The target is an Hsp20/alpha crystallin family protein from Bryobacterales.

Target sequence: MQEKPKQLLVLFAAAPARQEVHWRPPVDVYRTPDGWLLKFELAGVRLEDISIHRQGGRVTVSGVRRDWVLEEGYHHHLMEIAYSRFERTVELPWDPGDVNIGVEYRDGILLIRLSEMRIRG

Starting nanobody, numbered sequentially along its chain: QVQLQESGGGLVQAGSSLRLACAATGSISSILSMGWYRQAPGKQRGMVAIIYRNGNTNYADSVKGRFTISRDNAKNTVYLQMNSLKPEDTATYYCHALLVTTSGTLADNNNYWGQGTQVTVSS

The predicted pose of the binder on its target:
Amino acid sequence: MQEKPKQLLVLFAAAPARQEVHWRPPVDVYRTPDGWLLKFELAGVRLEDISIHRQGGRVTVSGVRRDWVLEEGYHHHLMEIAYSRFERTVELPWDPGDVNIGVEYRDGILLIRLSEMRIRG
Amino acid sequence: QVQLQESGGGLVQAGSSLRLACAATGSISSILSMGWYRQAPGKQRGMVAIIYRNGNTNYADSVKGRFTISRDNAKNTVYLQMNSLKPEDTATYYCHALLVTTSGTLADNNNYWGQGTQVTVSS
Repeated sequence: MQEKPKQLLVLFAAAPARQEVHWRPPVDVYRTPDGWLLKFELAGVRLEDISIHRQGGRVTVSGVRRDWVLEEGYHHHLMEIAYSRFERTVELPWDPGDVNIGVEYRDGILLIRLSEMRIRG
Repeated sequence: QVQLQESGGGLVQAGSSLRLACAATGSISSILSMGWYRQAPGKQRGMVAIIYRNGNTNYADSVKGRFTISRDNAKNTVYLQMNSLKPEDTATYYCHALLVTTSGTLADNNNYWGQGTQVTVSS
């Protein structure tokens, strides 16, 4: 509920263009025969809360992980799971240019495949 | 798979406004984001604005404060309101959609483009 303030004026009151990042998802990056495969661990993140942005060789995944567990009356004993705003940028060794982009989200794993565009055969 | 139809381009004087529209048909429920990219002759295609499924937006620094992206879910249409247009905004504007699958089979391509609409801003 706090990722987007109810009033737009609150957004203008925030100093920088980006909100504070609370955690960074783990990522595996594979060099494939025709490109790249990025695998992000986003357990508990809803699909609608995932943002993907590519600029050249940089791929950024961001969003919010919401804590749906009710906490009223709970006492914190051990708290290790990070929630709220996340962001992870992967910088590829070079800009792959025009590529096909495949995206799959399943079981809290986001896959982003960048592959060479096929020539019409 | 989706089809994207742009409209709203044209020739205007500097300082004017234009509103681009992009209507999506097909696998609408698979769309994760929609947005606008632009390409001037001899330049690479660059991001202008993106709107995500949850309503969050991202803008290129060069258009921040002047351009606004919005979405009408009932019409499956995304708009780009372009205010205070400058000659450097002259480009072909392309609608873009990124789809996501959840089926367990990673698609070859979830990246979809419209045909483009020309925006020309004269001084």

Every structure and every gain or loss in binding described here is computed, not measured.

## Candidate 1: Thr101Gly/Asn110Asp

In the binder's CDR3 loop, Thr101 pairs its backbone with target Val103 and Tyr105 and hydrogen-bonds to target Glu104. Binder Asn110 lies along the same target strand, from Ile101 to Val103. What does Thr101Gly/Asn110Asp do?

Prediction: The pair is predicted to impair binding severely, and no reliable bound structure emerges. Glycine may loosen the loop, while aspartate lacks the amide that can donate a hydrogen bond to the target backbone.

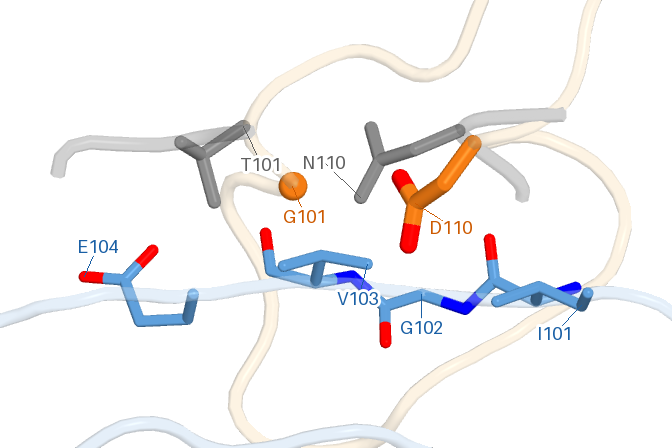
Thr101Gly/Asn110Asp is overlaid on the earlier pose beside target Ile101 to Glu104, with old side chains gray, new ones orange and target residues blue. These views use one predicted model apiece and draw its polar contacts as dashes; the text goes by what most predictions agree on, which may be fewer bonds.

## Candidate 2: Val100Leu/Ala107Gln

Binder Val100 rests against target Leu47, Val103 and Glu104, while binder Ala107 grazes target Gly102 and Arg113. How does Val100Leu/Ala107Gln fare?

Prediction: This candidate is predicted to bind much more weakly. Its placement is too uncertain to assign contacts, but either longer side chain could crowd the loop against the target.

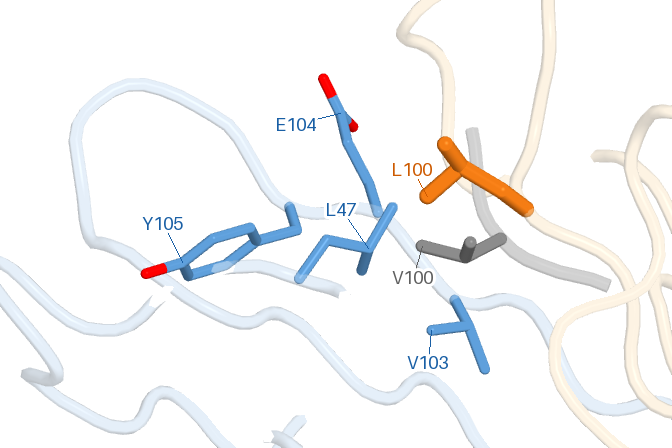
Val100Leu is shown with target Leu47, Val103, Glu104 and Tyr105.

## Candidate 3: Gly104Asn/Ala107Asn

The backbone of binder Gly104 hydrogen-bonds to target Glu104, and binder Ala107 sits at the fringe of the interface. What follows from Gly104Asn/Ala107Asn?

Prediction: Far weaker binding is predicted, with no dependable model of the complex. The loop may need glycine's freedom to turn, or position 107 may not accommodate an amide.

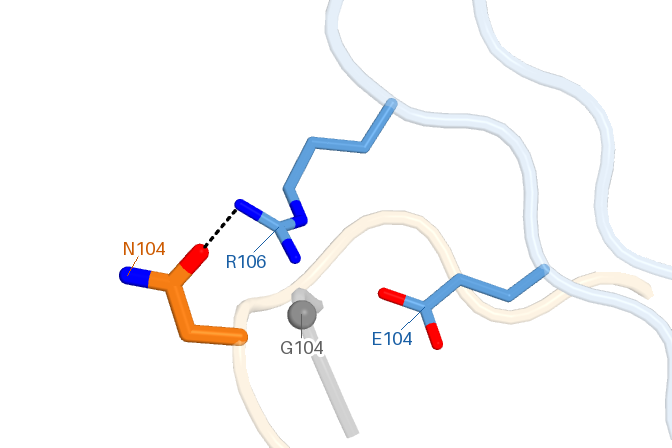
Gly104Asn appears beside target Glu104 and Arg106.

## Candidate 4: Thr102Ala/Asn109Gly

Binder Thr102 only brushes target Leu47, Glu104 and Tyr105. Binder Asn109 contacts target Asn100 and hydrogen-bonds to the backbone of target Ile101. What happens with Thr102Ala/Asn109Gly?

Prediction: Trimming both side chains is predicted to impair binding greatly, and the binder finds no convincing placement. Losing Asn109's contacts is a plausible cause, though Thr102 could also help shape the loop.

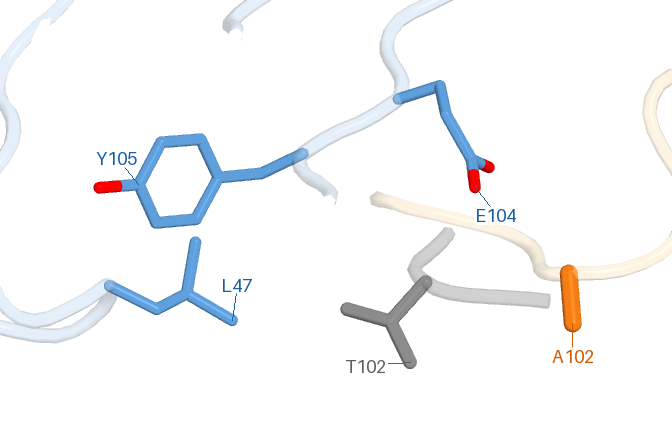
Thr102Ala is overlaid on the earlier pose near target Leu47, Glu104 and Tyr105.

## Candidate 5: Tyr52Glu/Asn110Gly

In the binder's CDR2, Tyr52 lies against target Ser51 and hydrogen-bonds to the backbone of target Ile52. Binder Asn110 bonds to target Ile101 and Val103. What is the effect of Tyr52Glu/Asn110Gly?

Prediction: Binding is predicted to be much weaker, and no trustworthy contacts can be assigned. The mutations may loosen the hold on two target strands at once.

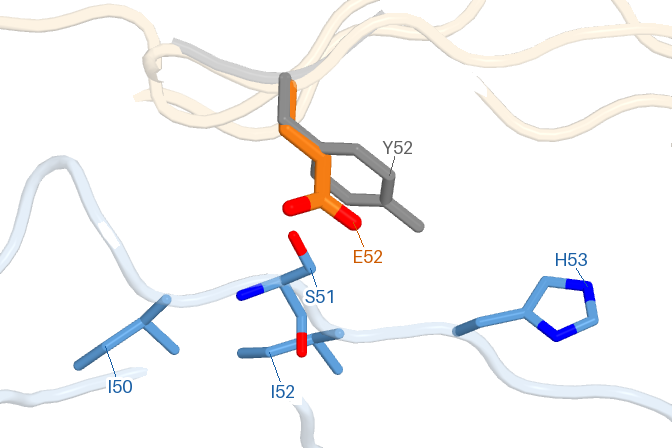
Tyr52Glu is overlaid on the earlier pose beside target Ile50 to His53.

## Candidate 6: Thr101Ser/Asn111Glu

Binder Thr101 bonds to target Val103, Glu104 and Tyr105, and binder Asn111 leans on target Ile101. How does Thr101Ser/Asn111Glu compare with the starting design?

Prediction: It is predicted to bind more tightly and becomes the best design so far. Ser101 keeps the backbone pairing and rests against target Glu104, while Glu111 still meets target Ile101. Binder Arg53 also gains contact with target Leu47. Serine may let the loop settle more comfortably, but these small changes do not clearly explain the gain.

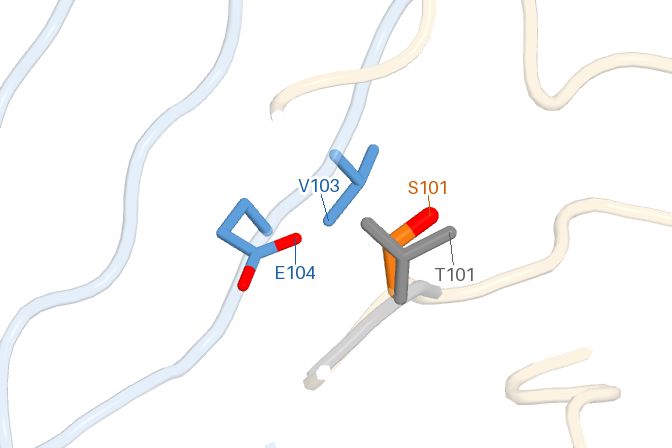
Thr101Ser is shown with target Val103 and Glu104.

## Candidate 7: Val100Leu/Ser103Gln

Binder Val100 touches target Leu47, Val103 and Glu104, and the backbone of binder Ser103 bonds to that same glutamate. What does adding Val100Leu/Ser103Gln do?

Prediction: The mutations are predicted to impair binding sharply. Leu100 keeps valine's partners, but Gln103 makes no lasting contact. Binder Ser101 loses its pairing with target Tyr105, and binder Leu32 and Tyr52 each lose an interaction with target Ile52. Both candidates carrying Leu100 fare badly, suggesting that it displaces its neighbors, although it is never tested alone.

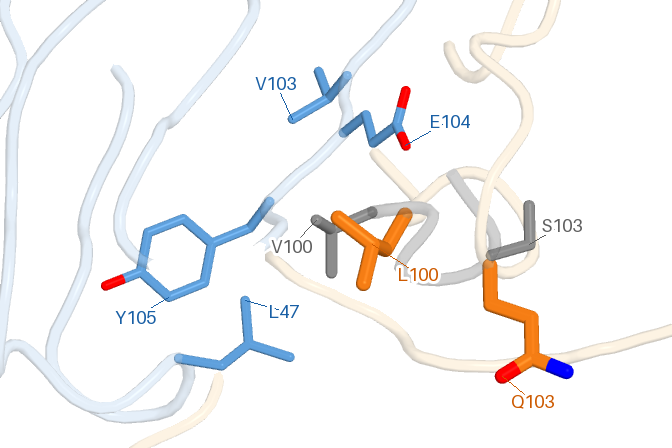
Val100Leu/Ser103Gln appears with target Leu47 and Val103 to Tyr105.

## Candidate 8: Leu32Pro/Leu106Asn

Leu32, in the binder's CDR1, touches target Ile52. Binder Leu106 covers a target patch formed by Gly102, Val103, Glu104, Leu111 and Arg113. What comes of Leu32Pro/Leu106Asn?

Prediction: The candidate is predicted to bind far more weakly, with no reliable bound arrangement. Asparagine is probably too polar to replace leucine on this patch, and proline may distort CDR1.

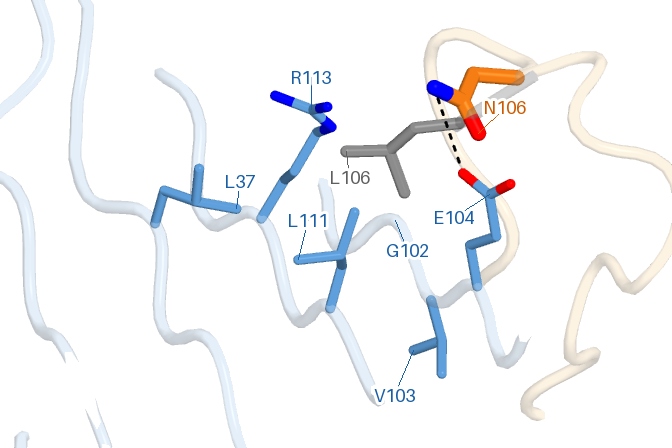
Leu106Asn is shown among target Leu37, Gly102 to Glu104, Leu111 and Arg113.

## Candidate 9: Tyr52Ile/Leu106Phe

Binder Tyr52 contacts target Ser51 and Ile52, while binder Leu106 occupies the patch beside target Leu111. How does Tyr52Ile/Leu106Phe affect binding?

Prediction: The pair is predicted to improve binding, and both mutations are carried forward. Binder Ile52 gives up tyrosine's hydrogen bond but lies against target Asp49, Ile50 and Ser51. Phe106 retains leucine's partners. In the binder framework, Tyr37 and Gln44 gain hydrogen bonds to target Arg54 and Asp95, respectively. The flat ring may cover its patch more fully, and compact isoleucine may seat CDR2 better.

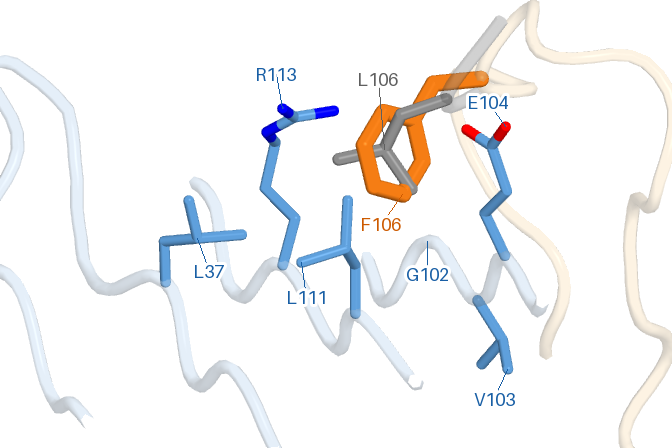
Leu106Phe is shown among target Leu37, Gly102 to Glu104, Leu111 and Arg113.

## Candidate 10: Ile50Tyr/Ala107Pro

Binder Ile50 rests on target His53, and binder Ala107 just reaches target Gly102. What changes with Ile50Tyr/Ala107Pro?

Prediction: Tighter binding is predicted, making this the best design so far. Tyr50 keeps the histidine contact and adds a hydrogen bond to target Ser51. Pro107 touches little, but the backbone of binder Phe106 now bonds to target Glu104 and Arg113, and that of binder Asp108 to target Gly102. The two recently gained framework bonds disappear. Proline may hold CDR3 in a shape suited to backbone bonding, while tyrosine supplies both a ring and a hydroxyl.

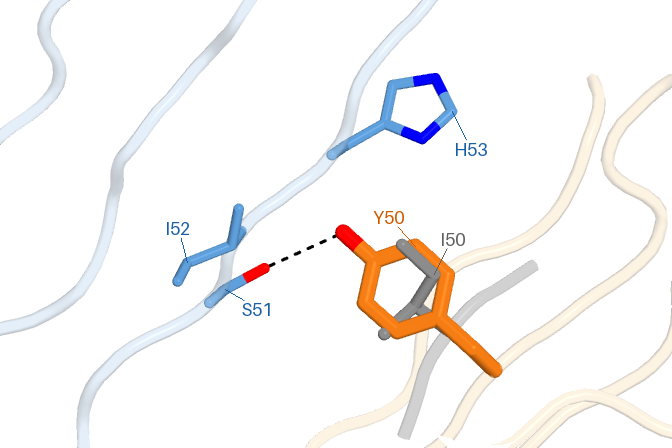
Ile50Tyr appears beside target Ser51, Ile52 and His53.

## Candidate 11: Asn54His/Val100Ile

Binder Asn54 pairs its backbone with target Glu48 and hydrogen-bonds to target Asp49. Binder Val100 meets target Leu47, Val103 and Glu104. What does Asn54His/Val100Ile bring?

Prediction: This candidate is predicted to bind more weakly. His54 keeps the backbone pairing but bonds to target Arg66 instead of Asp49. Ile100 trades target Glu104 for Tyr105, and binder Leu32 loses target Leu47. Either larger residue may disturb an already close fit.

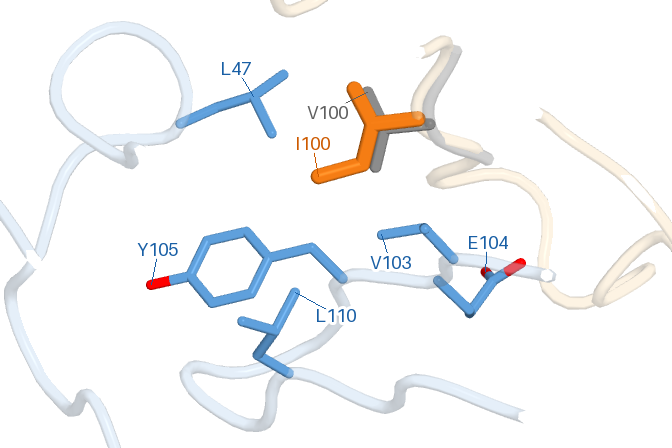
Val100Ile is shown with target Leu47, Val103 to Tyr105 and Leu110.

## Candidate 12: Leu32Phe/Phe106Tyr

Binder Leu32 touches target Leu47 and Ile52, while the patch under binder Phe106 now includes target Leu37. How does Leu32Phe/Phe106Tyr perform?

Prediction: The changes are predicted to impair binding heavily, leaving the bound structure uncertain. Tyrosine may bury a hydroxyl among nonpolar groups, or a ring may be too bulky at position 32.

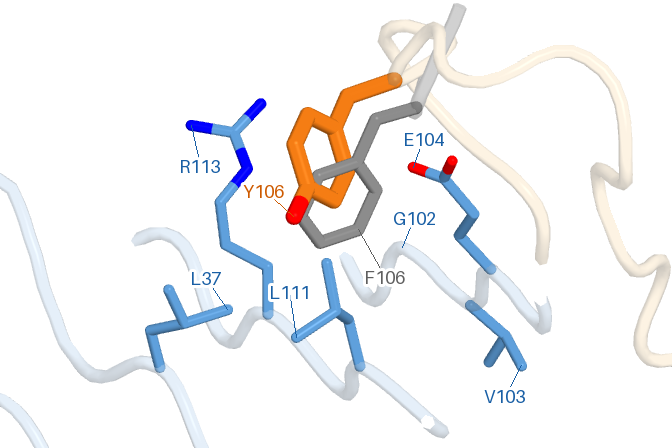
Phe106Tyr is shown among target Leu37, Gly102 to Glu104, Leu111 and Arg113.

## Candidate 13: Ile52Trp/Phe106Ile

Binder Ile52 sits against target Asp49 and Ser51, and binder Phe106 reaches target Leu37, Val103 and their neighbors. What results from Ile52Trp/Phe106Ile?

Prediction: Much weaker binding is predicted. Trp52 contacts target Val10, Ser51 and Ile52, and binder Tyr50 loses its bond to that serine. Ile106 gains target Ile112 but loses target Leu37, Val103 and both backbone hydrogen bonds. Shape seems to matter as well as hydrophobicity: tryptophan may crowd CDR2, and isoleucine may not span the patch.

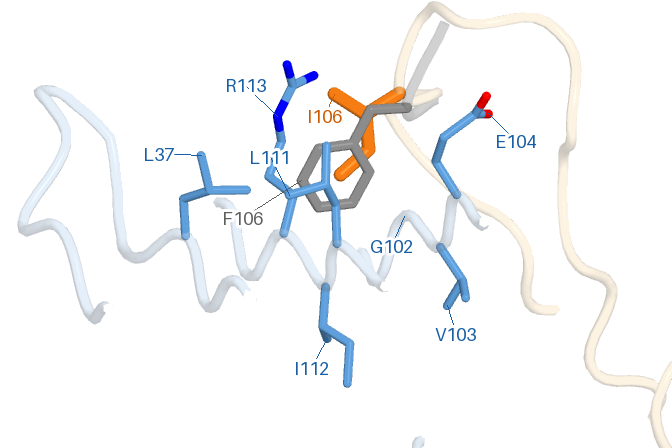
Phe106Ile is shown near target Leu37, Val103 and Leu111 to Arg113, with the old binder overlaid on the new pose.

## Candidate 14: Phe106Gln/Pro107Ile

Binder Phe106 covers the patch around target Leu37 and Leu111, while binder Pro107 skims target Gly102, Glu104 and Arg113. What does Phe106Gln/Pro107Ile do?

Prediction: The resulting binder is predicted to bind far more weakly and cannot be placed with confidence. Likely reasons are the loss of a broad nonpolar surface and of proline's restraint on the loop.

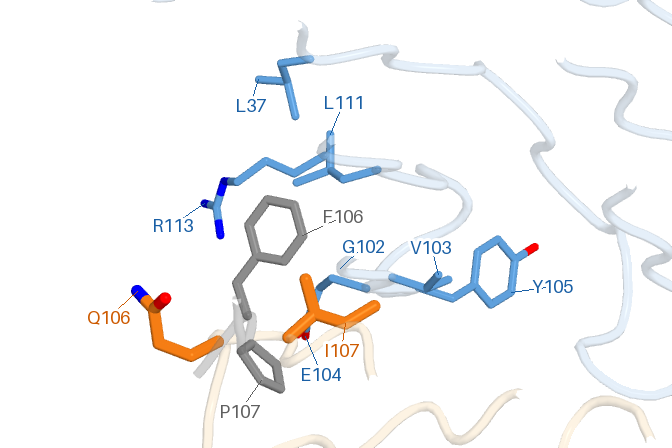
Phe106Gln/Pro107Ile is overlaid on the earlier pose near target Leu37, Gly102 to Tyr105, Leu111 and Arg113.

## Candidate 15: Ile52Tyr/Arg53Gly

Binder Ile52 contacts target Asp49 and Ser51, and binder Arg53 lies along target Leu47 and Glu48. How does Ile52Tyr/Arg53Gly fare?

Prediction: These mutations are predicted to impair binding. Tyr52 keeps only target Ser51, Gly53 scarcely reaches target Glu48, and binder Tyr50 loses both its partners. Removing arginine's long side chain probably costs packing, and the ring at 52 may unsettle Tyr50.

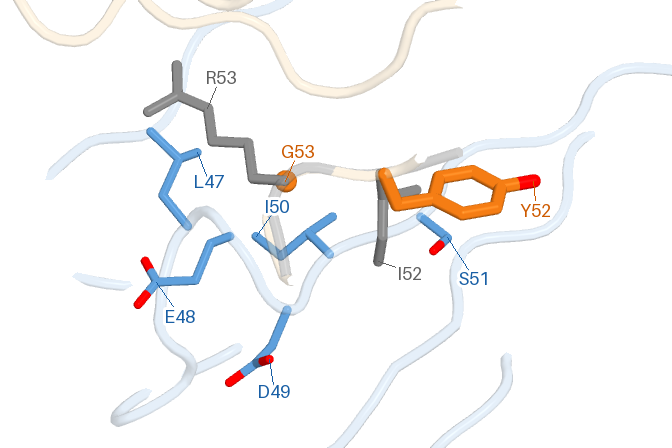
Ile52Tyr/Arg53Gly appears beside target Leu47 to Ser51.

## Candidate 16: Tyr50Ile/Ile52Tyr

Binder Tyr50 engages target Ser51 and His53, while binder Ile52 meets target Asp49 and Ser51. What happens when Tyr50Ile/Ile52Tyr restores both starting residues?

Prediction: The reverted design is predicted to bind more weakly. Binder Tyr52 regains its bond to the backbone of target Ile52, but binder Ile50 hardly contacts target His53. Binder Asn54 also loses its packing against target Glu48 and its bond to target Asp49. This supports the binder's Tyr50 and Ile52 as a pair, without separating their contributions.

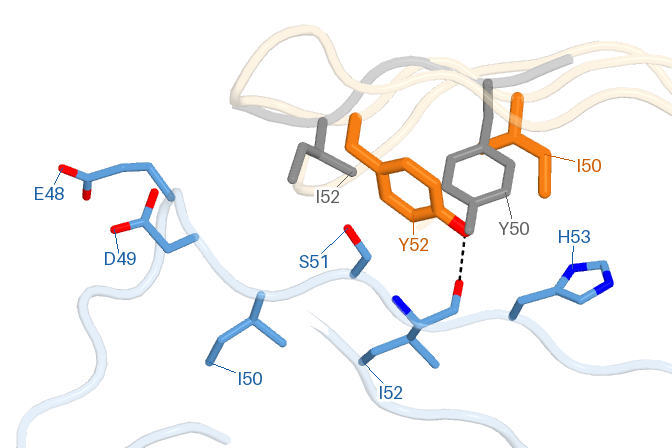
Tyr50Ile/Ile52Tyr is shown along target Glu48 to His53.

## Candidate 17: Arg53Phe/Thr102Asn

Binder Arg53 rests against target Leu47 and Glu48, and binder Thr102 lightly contacts target Leu47 and Glu104 to Arg106. What is the effect of Arg53Phe/Thr102Asn?

Prediction: Binding is predicted to be strongly impaired. The binder shifts, with Phe53 against target Leu47 and Val103, and Asn102 holding no stable contact. Binder Asp108 loses its pairing with target Gly102, and CDR2 loses packing against target Asp49 and His53. The new ring may favor a nonpolar spot that pulls the loops out of alignment.

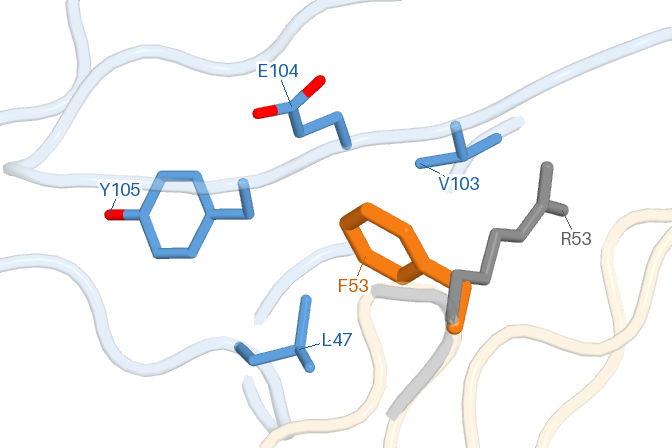
Arg53Phe is shown near target Leu47 and Val103 to Tyr105, with the old binder overlaid on the new pose.

## Candidate 18: Ser101Tyr/Asn110Thr

Binder Ser101 pairs with target Val103 and Tyr105 and bonds to target Glu104. Binder Asn110 contacts target Ile101 to Val103. What follows from Ser101Tyr/Asn110Thr?

Prediction: Weaker binding is predicted. Both new residues preserve the backbone pairing, but binder positions 101, 103 and 104 all lose their hydrogen bonds to target Glu104, and binder Phe106 loses target Leu37. Bulky tyrosine may pry the loop away from the glutamate, though threonine could contribute.

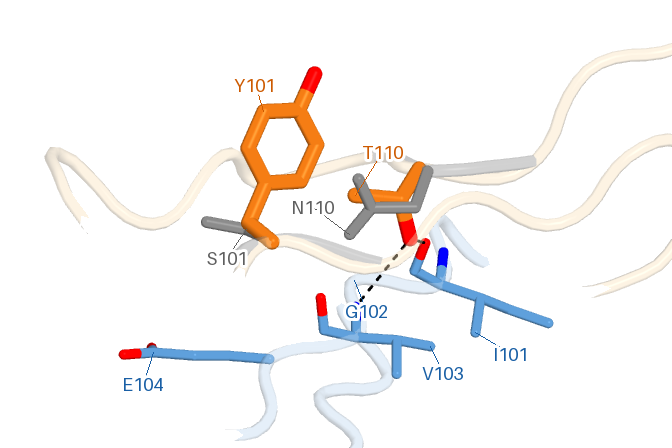
Ser101Tyr/Asn110Thr appears along target Ile101 to Glu104.

## What the predictions favor

Candidate 10 is the best design overall. It carries Ile50Tyr/Tyr52Ile/Thr101Ser/Leu106Phe/Ala107Pro/Asn111Glu and is predicted to bind much more tightly than the starting nanobody, with a confidently modelled interface.

Final sequence: QVQLQESGGGLVQAGSSLRLACAATGSISSILSMGWYRQAPGKQRGMVAYIIRNGNTNYADSVKGRFTISRDNAKNTVYLQMNSLKPEDTATYYCHALLVSTSGTFPDNNEYWGQGTQVTVSS

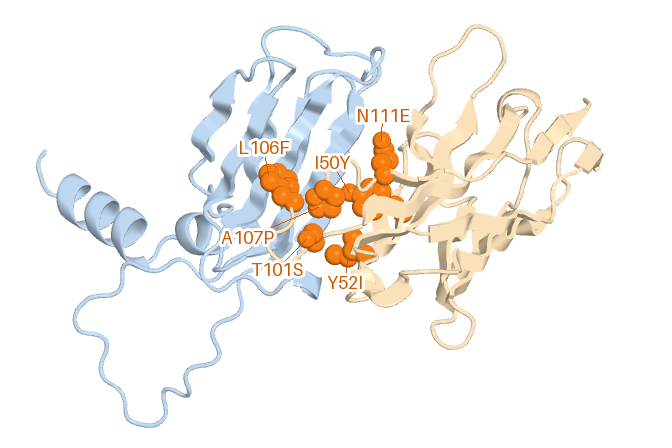
The final complex shows the target in pale blue, the binder in pale orange and the side chains that differ from the start as orange spheres.

The predictions favor a CDR3 that hydrogen-bonds along the backbone of target Ile101 to Tyr105 and gathers around target Glu104. On the binder, this goes with compact valine at 100, a small hydroxyl side chain at 101, serine and glycine at 103 and 104, proline at 107, and asparagines at 109 and 110. Position 106 favors phenylalanine, whose nonpolar ring reaches target Leu37 and Leu111.

CDR2 holds a second target stretch, Leu47 to His53. The favored binder residues here are tyrosine at 50 for its ring and hydroxyl, compact isoleucine at 52, long arginine at 53 and hydrogen-bonding asparagine at 54. Binder Leu32 and Leu98 add nonpolar contact with target Ile52.

Because the mutations come in pairs, each single-position preference is an inference. With that limit, the predictions argue against extra bulk at binder positions 100 and 101, large rings at 52, polar residues or isoleucine at 106, and glycine in place of side chains that contact the target.